Problems on a nanobody interface with an AraC family transcriptional regulator

The residue to notice first on this target is E36, an acidic residue on a helix. Three residues in the third loop (CDR3) of the starting binder meet it: S104 through a backbone hydrogen bond, R109 through a salt bridge, and Y110 through a hydrogen bond. The target is an AraC family transcriptional regulator from a Betaproteobacteria bacterium, and the binder is a nanobody. Every structure and every verdict below is computed by a model; none has been measured.

Target sequence: MSAITIETVHVKERPILCIRHIGPYQGIGLAFTALEDELAQLGIKAEAMLALYHDNPAVTPQASLRSDAAAQVCENHHIATQRLTADRIAAGRFARWIHKGPYSGLHTTWQAGYQAMHQLGLQSKGICYEEYLNDPCHTAPEDLMTAIYQQIE
Starting binder sequence: QVQLVESGGGLVQTGDSLRLSCAASGRTDSIYAMGWFRQAPGKERELVAAIFWSIPITYYADFAKGRFTISRDNAKNMLYLRMSSLKPEDTAVYYCAARDVPFSVTAGRYYAYWGQGTQVTVSS

In silico complex, binder last:
């Protein structure tokens, strides 16, 4: 089993624009389609692309799962359209670990991270999300890097 | 690597139906979604339809809704496009494409793997 290195980090508030996806988390590409279209129409360049996950698949039916496709934007953007929601990821302490490799492996890395958190006595609280650290269009799948964040305070 | 091979193109008449097939091989366990794109002469390549590989969710371009059906057979690693009520404006090279990332399904830049294309010509 691969060891997961958990880093405890303080994360500042992250202003976001997001589109909600309802359904199996694997379908979040539909929300990213709408998000990317809206950002292009508005001429907004994202500082980071994120996926927020709000429900536990073990206890929530697949059709009811809530996730957000999200773009971190500059502070003070007051942009809301019929499809975009302006929101924020609150400042706080997070457990952070890195997934290296194809996005198809993210599920396994999420599970390994929660196992490592449990062994370290860190308790999940609040929100969790992933941040895509490099460009999939210019990065080999084996070299893709995704940061996983779980709030702990 | 994923390799994709299309088949089923050809010359048909307005109103006809046609079924395109795409065989996927190689490292298919990483596929997040597959899609069909088309490119008519002088036009940019555009998504026709996409299907998620592990869940029963599809996406259709507006021009395809009601006329085209995307489907898959995961056991055989096959992707299909059934096109009905074909029109001359559907004339294009049709490409099978696959992606291993979860972002916009309409953006061709996210599809890392492409077939060679199959010509569909719809005569008046």
């Amino acid at each position: 089993m691969s060891a997961i290195t958990i880093e405890t980090v303080h994360v500042k508030e992250r202003p976001i624009l997001c589109i909600r996806h309802i359904g199996p988390y694997q379908g979040i590409g539909l929300a990213f389609t709408a998000l990317e279209d809206e950002l292009a129409q508005l001429g907004i360049k994202a500082e980071a692309m994120l996926a927020l996950y709000h429900d536990n698949p073990a206890v929530t039916p697949q059709a009811s799962l809530r996730s957000d496709a999200a773009a971190q934007v500059c502070e003070n953007h007051h942009i809301a359209t019929q499809r975009l929601t302006a929101d924020r990821i609150a400042a706080g302490r997070f457990a952070r670990w890195i997934h290296k490799g194809p996005y198809s492996g993210l599920h396994t890395t999420w599970q390994a991270g929660y196992q490592a958190m449990h062994q370290l006595g860190l308790q999940s609280k609040g929100i969790c999300y992933e941040e895509y650290l490099n460009d999939p269009c210019h990065t080999a799948p084996e070299d893709l890097m995704t940061a996983i964040y779980q709030q702990i305070e | 690597q994923v390799q994709l091979v299309e088949s089923g193109g050809g010359l048909v008449q307005t109103g006809d139906s046609l079924r395109l097939s795409c065989a996927a091989s190689g490292r298919t366990d990483s596929i997040y979604a597959m899609g069909w794109f088309r490119q008519a002469p002088g036009k940019e390549r555009e998504l026709v339809a996409a299907i998620f590989w592990s869940i029963p969710i599809t996406y259709y371009a507006d021009f395809a809704k009601g006329r085209f059906t995307i489907s898959r057979d995961n056991a055989k690693n096959m992707l299909y496009l059934r096109m009905s009520s074909l029109k001359p404006e559907d004339t294009a090279v049709y490409y099978c494409a696959a992606r291993d990332v979860p972002f916009s399904v309409t953006a061709g830049r996210y599809y890392a793997y492409w077939g060679q294309g199959t010509q569909v010509t719809v005569s008046s």

Residues are numbered sequentially along each chain. Both chains have residues at 103 and 104, so watch which one is meant. Around E36 the target is mostly greasy or neutral. Binder F103 packs against target F32, Y103, Y132 and P136, while binder P102 and V101 also lie on target Y103. In CDR2, binder F52, I55, I57 and Y59 cover the stretch from P24 to L30. Each mutant below is compared with the incumbent, the best design so far.

1. Q: Would S54R, in CDR2, help or hurt the interaction with the target?
A: Help, by prediction, and S54R joins the incumbent. The old serine only grazes target Q26, and the new arginine makes no lasting contact with the target at all. The contacts therefore do not explain the gain. What they do show is that a long, charged side chain is tolerated here.

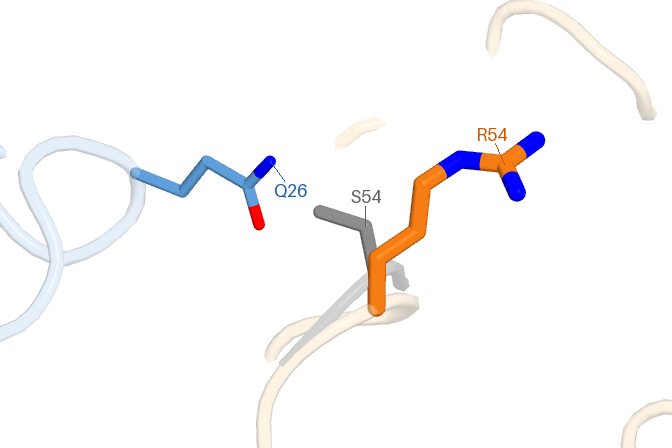
Close-up of S54R with target residue Q26; the old side chain is gray, the new one orange and the target's residues blue. Throughout, dashed lines are the polar contacts of just the one model drawn; only those that persist from model to model count as bonds in the text.

2. Q: Is the I57S mutant, also changed in CDR2, predicted to strengthen or weaken binding to the target?
A: Predicted to strengthen it, so the incumbent now carries S54R and I57S. Isoleucine packs against target L30, whereas serine hardly reaches it. On contacts alone this looks like a loss of greasy surface, so they leave the improvement unexplained. The useful reading is that the packing of I57 on L30 is expendable in the model.

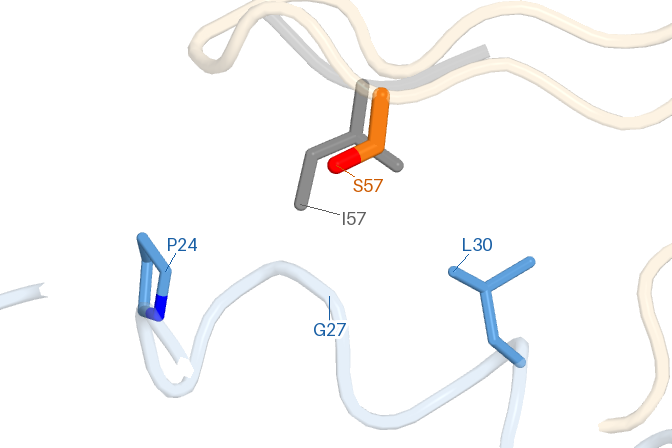
Close-up of I57S with target residues P24, G27 and L30.

3. Q: Had the designers chosen Y32I in CDR1 together with F52L in CDR2, would the binder have held onto the target more firmly?
A: No, far less firmly, according to the model; the incumbent stands. In the starting design Y32 hydrogen-bonds to the backbone of target Q26 and G29, but in the incumbent it has no lasting contact. F52 packs on target Q26, G27, G29 and L30. With both substitutions the model finds no placement it trusts. Leucine lacks phenylalanine's flat ring and may cover that patch less well, but the pair does not show which substitution does the damage.

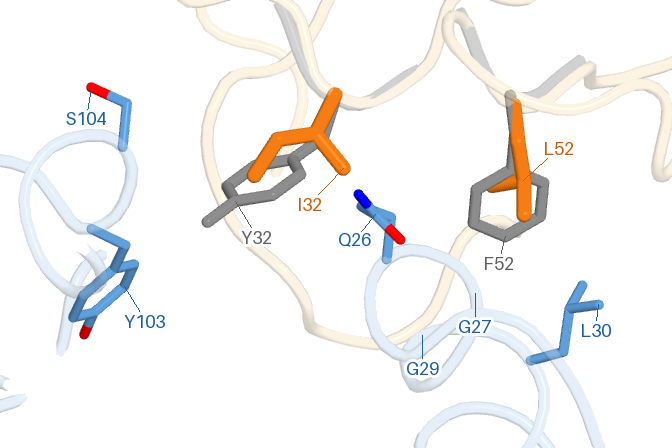
Close-up of Y32I and F52L with target residues Q26, G27, G29, L30, Y103 and S104.

4. Q: For my report I need a short answer, if you would be so kind: what is the expected effect of S30R in CDR1 plus V101L in CDR3 on binding?
A: Expected to diminish it greatly, so neither substitution is kept. At position 30, both serine and arginine make only glancing contact with the target. At 101, leucine keeps valine's packing on target Y103 and adds P136. The losses are nearby: binder S104 gives up its backbone hydrogen bond to target E36, binder V105 its packing on T33, and binder Y110 its packing on P136. The larger leucine may disturb the loop, though the arginine cannot be cleared of blame.

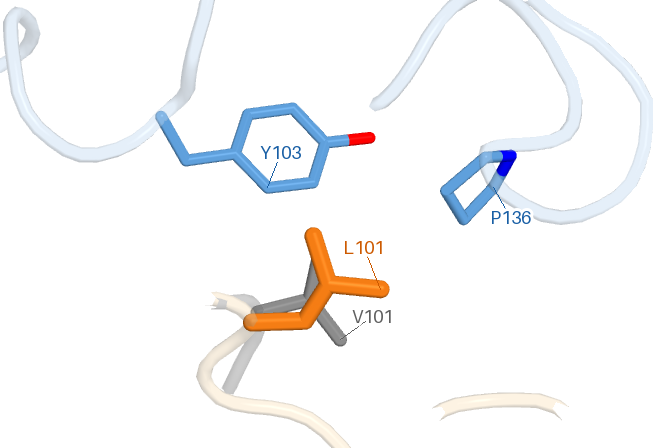
Close-up of V101L with target residues Y103 and P136.

5. Q: Would S57R in CDR2 and Y110S in CDR3, made together, help or hurt the interaction with the target?
A: Hurt, and badly, by prediction; the incumbent is unchanged. S57 hardly touches target L30, while Y110 hydrogen-bonds to target E36 and packs on E36, P136 and C137. The model cannot place this mutant with confidence. Serine is too small to replace the tyrosine's broad packing, which probably matters, but arginine at 57 changes at the same time and the two effects are not separated.

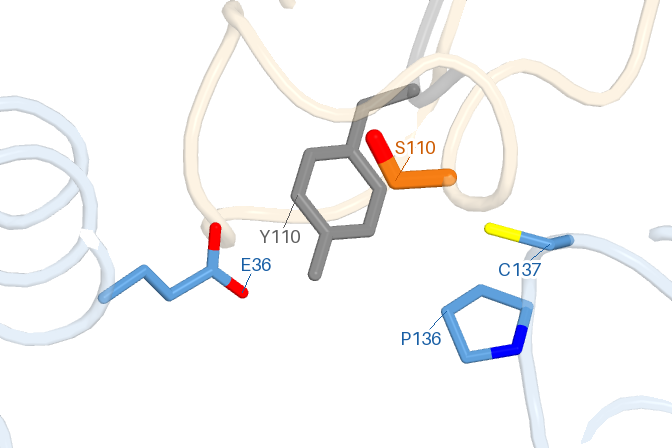
Close-up of Y110S with target residues E36, P136 and C137.

6. Q: Is the D100M mutant, changed in CDR3, predicted to strengthen or weaken binding to the target?
A: Predicted to weaken it, so D100 stays. Aspartate only brushes target Y103, and methionine does the same. With so little difference between them, the contacts do not account for the result. One possibility is that the loop itself prefers a charged, polar residue here, but nothing in the interface confirms it.

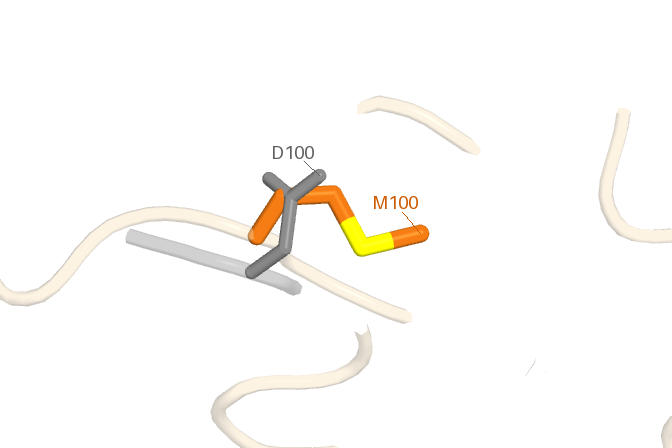
Close-up of D100M, where no target residue is close enough to be drawn.

7. Q: Had the designers chosen S57T in CDR2 with F103Y in CDR3, would the binder have gripped the target more firmly?
A: No, much less firmly in the model's estimate, and the incumbent remains. S57 has only slight contact with target L30. F103 sits among target F32, Y103, Y132 and P136, a largely aromatic and greasy pocket. The mutant has no reliable predicted placement. Tyrosine would bring a polar hydroxyl into that setting, a plausible cost, although the threonine at 57 may share the blame.

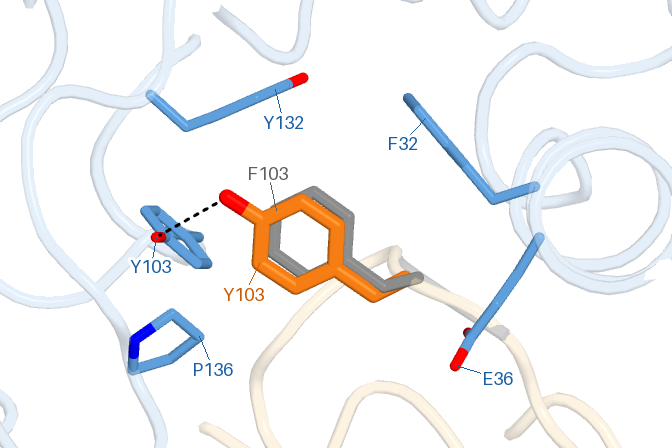
Close-up of F103Y with target residues F32, E36, Y103, Y132 and P136.

8. Q: A short answer for my report, please: what is the expected effect of S104T, in CDR3, on binding?
A: Expected to diminish it severely; S104 is retained. This serine packs on target T33 and E36, and its backbone hydrogen-bonds to E36. Once it becomes threonine, the model loses confidence in how the binder sits. Threonine keeps the hydroxyl and adds only a little bulk, so the likely inference is that space is tight here.

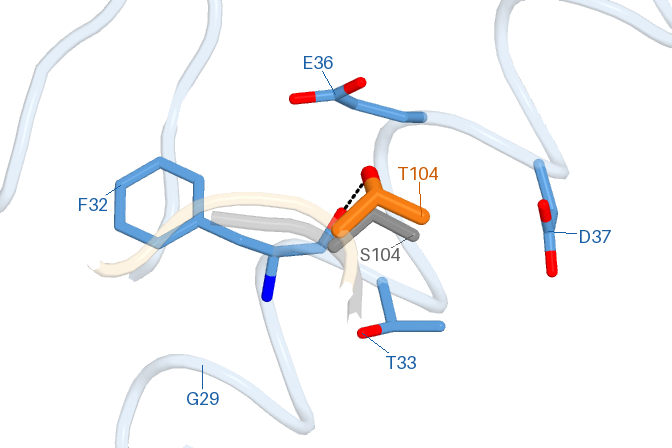
Close-up of S104T with target residues G29, F32, T33, E36 and D37.

9. Q: Would I55V in CDR2 and D100T in CDR3, taken together, help or hurt the interaction with the target?
A: Hurt, by a wide margin in the prediction, so both are dropped. Valine still packs on target P24 and Q26, as isoleucine does, and threonine grazes target Y103 just as aspartate does. Elsewhere binder R54 gains packing on Q26, while binder Y59 loses its packing on T33. These small shifts do not explain so large a drop, nor do they show which substitution causes it.

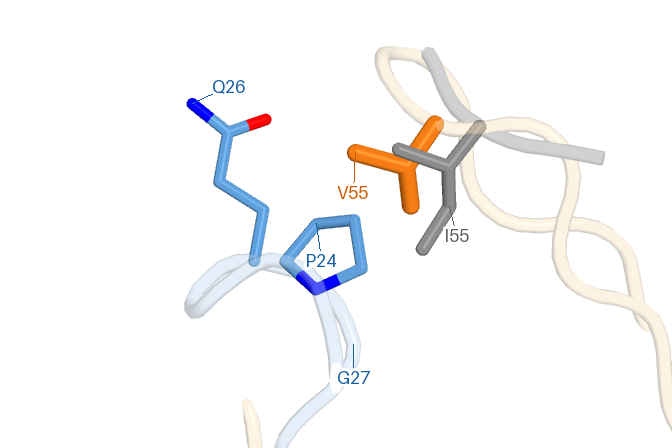
Close-up of I55V with target residues P24, Q26 and G27.

10. Q: Is the Y110W mutant, changed in CDR3, predicted to strengthen or weaken binding to the target?
A: Predicted to weaken it drastically; Y110 stays in the incumbent. Tyrosine combines a hydrogen bond to target E36 with packing on E36, P136 and C137. Tryptophan is also aromatic, yet the model cannot settle on a placement for the mutant. Since an aromatic ring alone does not suffice, tyrosine's hydroxyl, its smaller size, or both probably matter.

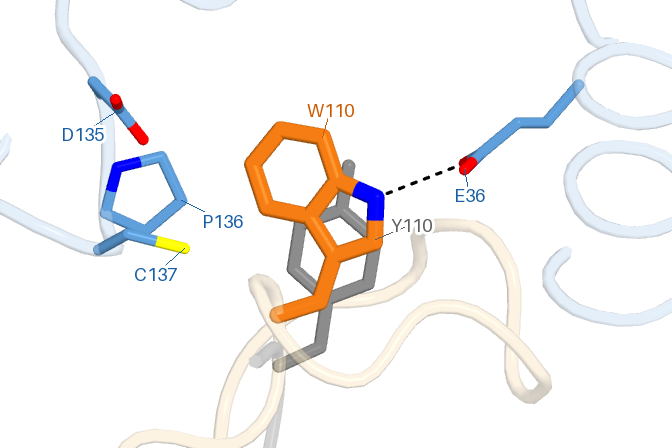
Close-up of Y110W with target residues E36, D135, P136 and C137.

11. Q: Had the designers chosen D100L and P102T, both in CDR3, would the binder have held the target more tightly?
A: No, far less tightly, the model predicts, and the incumbent is kept. D100 barely meets target Y103. P102 does more, packing on Y103 while its backbone hydrogen-bonds with the backbone of target G29. No dependable placement survives the double change. Threonine lacks proline's rigid ring, which may help hold the loop in shape, but leucine at 100 could equally be at fault.

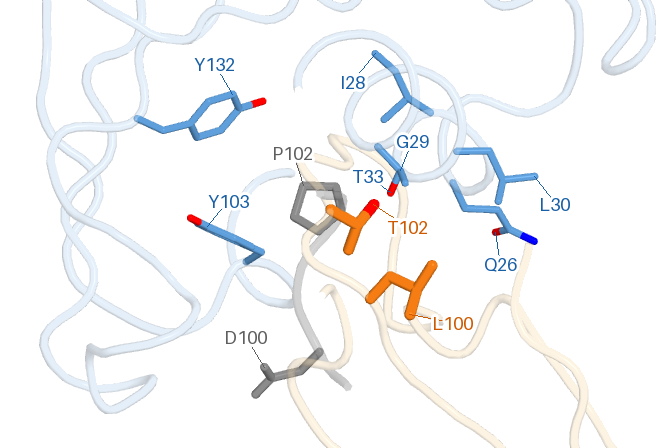
Close-up of D100L and P102T with target residues Q26, I28, G29, L30, T33, Y103 and Y132.

12. Q: For the report again, briefly: what is the expected effect of Y59H, in CDR2, on binding?
A: Expected to diminish it, so Y59 is kept. In the incumbent, tyrosine packs on target L30 and T33. Histidine just touches L30, and binder V105 also loses its packing on T33. Histidine is smaller and more polar than tyrosine, so it probably makes a poorer partner for a greasy leucine.

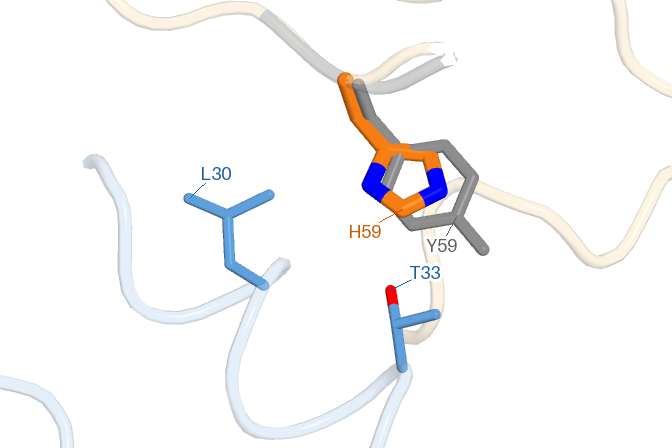
Close-up of Y59H with target residues L30 and T33.

13. Q: Would V105Y, in CDR3, help or hurt the interaction with the target?
A: Hurt, heavily, by prediction; V105 remains. Valine packs on target G29 and T33, and its backbone hydrogen-bonds to T33. The model has no trustworthy placement for the tyrosine mutant. Tyrosine is much larger than valine, so crowding against this part of the helix is the likeliest reason.

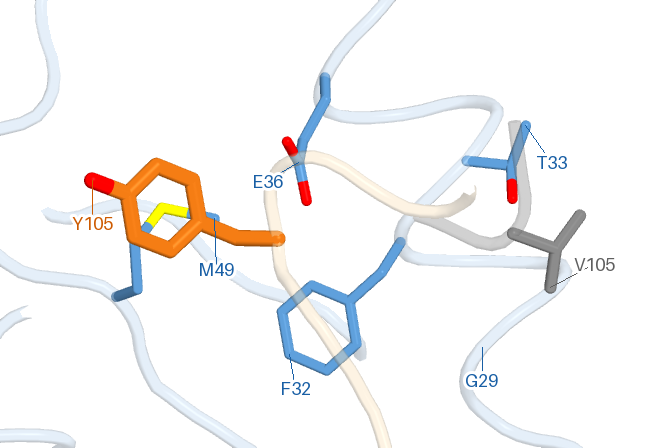
Close-up of V105Y, the mutant laid onto the earlier design's pose, with target residues G29, F32, T33, E36 and M49.

14. Q: Is the I55Q mutant, changed in CDR2, predicted to bind the target more strongly or more weakly?
A: Much more weakly, by prediction, so I55 stays. Isoleucine packs on target P24 and Q26, and after the change the predicted placement is no longer reliable. Glutamine is polar where isoleucine is greasy, which probably suits the proline poorly.

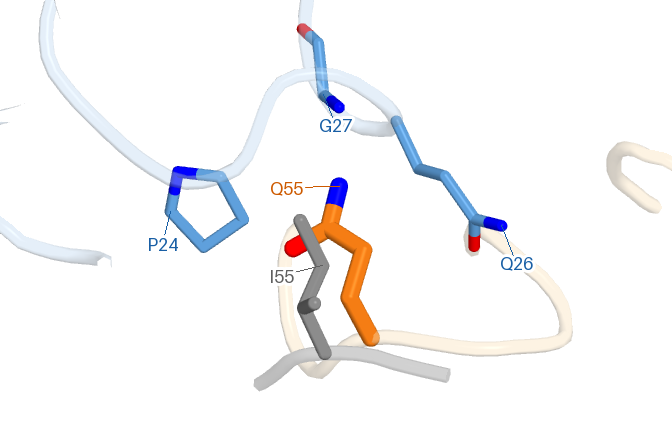
Close-up of I55Q with target residues P24, Q26 and G27.

15. Q: Had the designers chosen S104K, in CDR3, would the binder have held onto the target more firmly?
A: No, far less firmly in the model, and the serine survives again. It packs on target T33 and E36, with a backbone hydrogen bond to E36. A positive lysine beside an acidic residue sounds attractive, yet the mutant gets no confident placement. Lysine is far longer than serine, and its bulk probably outweighs any benefit of charge, in keeping with the result for threonine.

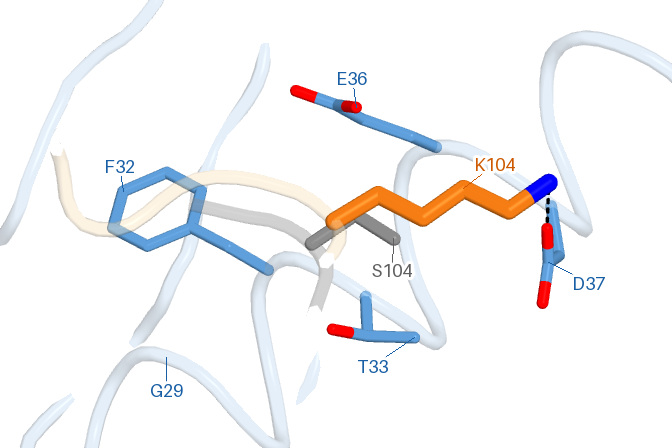
Close-up of S104K with target residues G29, F32, T33, E36 and D37.

16. Q: And the short answer for my report: what is the expected effect of Y32D in CDR1 with V101N in CDR3 on binding?
A: Expected to enhance it greatly, and both substitutions enter the incumbent. Y32 has no lasting target contact, and aspartate merely grazes target Q26. Asparagine keeps valine's packing on target Y103, while binder P102 gains packing on Y132. That added contact may contribute, but it looks modest beside so large a gain, and the pair does not reveal which substitution matters more.

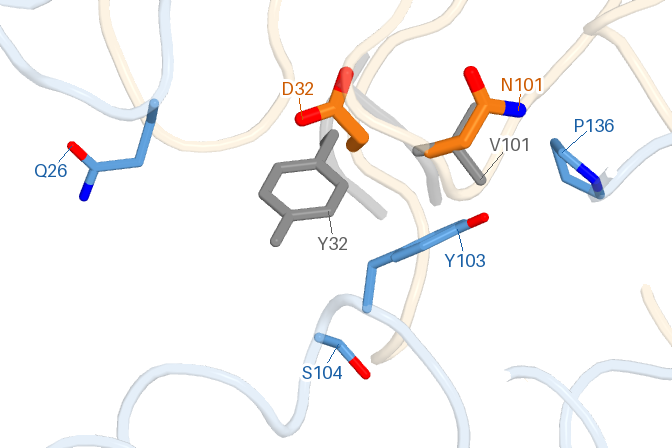
Close-up of Y32D and V101N with target residues Q26, Y103, S104 and P136.

The best design overall is this last mutant, which carries S54R, I57S, Y32D and V101N and is predicted to bind far better than the starting binder.

Final binder sequence: QVQLVESGGGLVQTGDSLRLSCAASGRTDSIDAMGWFRQAPGKERELVAAIFWRIPSTYYADFAKGRFTISRDNAKNMLYLRMSSLKPEDTAVYYCAARDNPFSVTAGRYYAYWGQGTQVTVSS

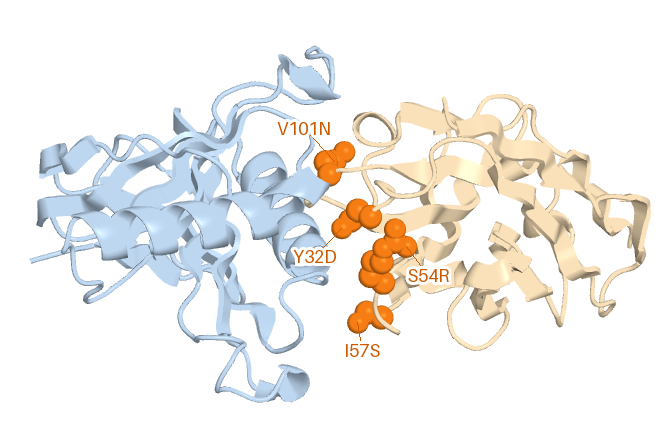
The whole final complex, with the target pale blue, the binder pale orange and the side chains that differ from the start shown as orange spheres.

What does this target want from a binder? The predictions favor a CDR3 that fits closely around E36 and T33. Position 104 should stay a small serine, since both threonine and lysine fail there on their own. Position 105 suits a compact, greasy valine rather than a tyrosine. Position 110 wants tyrosine, which both packs and hydrogen-bonds; tryptophan alone is not a substitute. R109 supplies the salt bridge to E36 and is sensible to keep, though no mutant tests it.

In CDR2, the predictions favor greasy I55 over polar glutamine against P24 and Q26, and tyrosine over histidine at 59 against L30. F52, P102 and F103 make broad contacts and look worth keeping, but each was changed only alongside another residue, so the evidence is weaker. D100 is best left alone: methionine is predicted to be worse, for reasons the contacts do not show.

The freer positions lie where contact is slight or expendable. Arginine at 54 and serine at 57 are each favored on their own, and aspartate at 32 with asparagine at 101 is favored as a pair. The things to avoid are added bulk at 104 and 105, and lost greasy or aromatic surface at 55 and 59.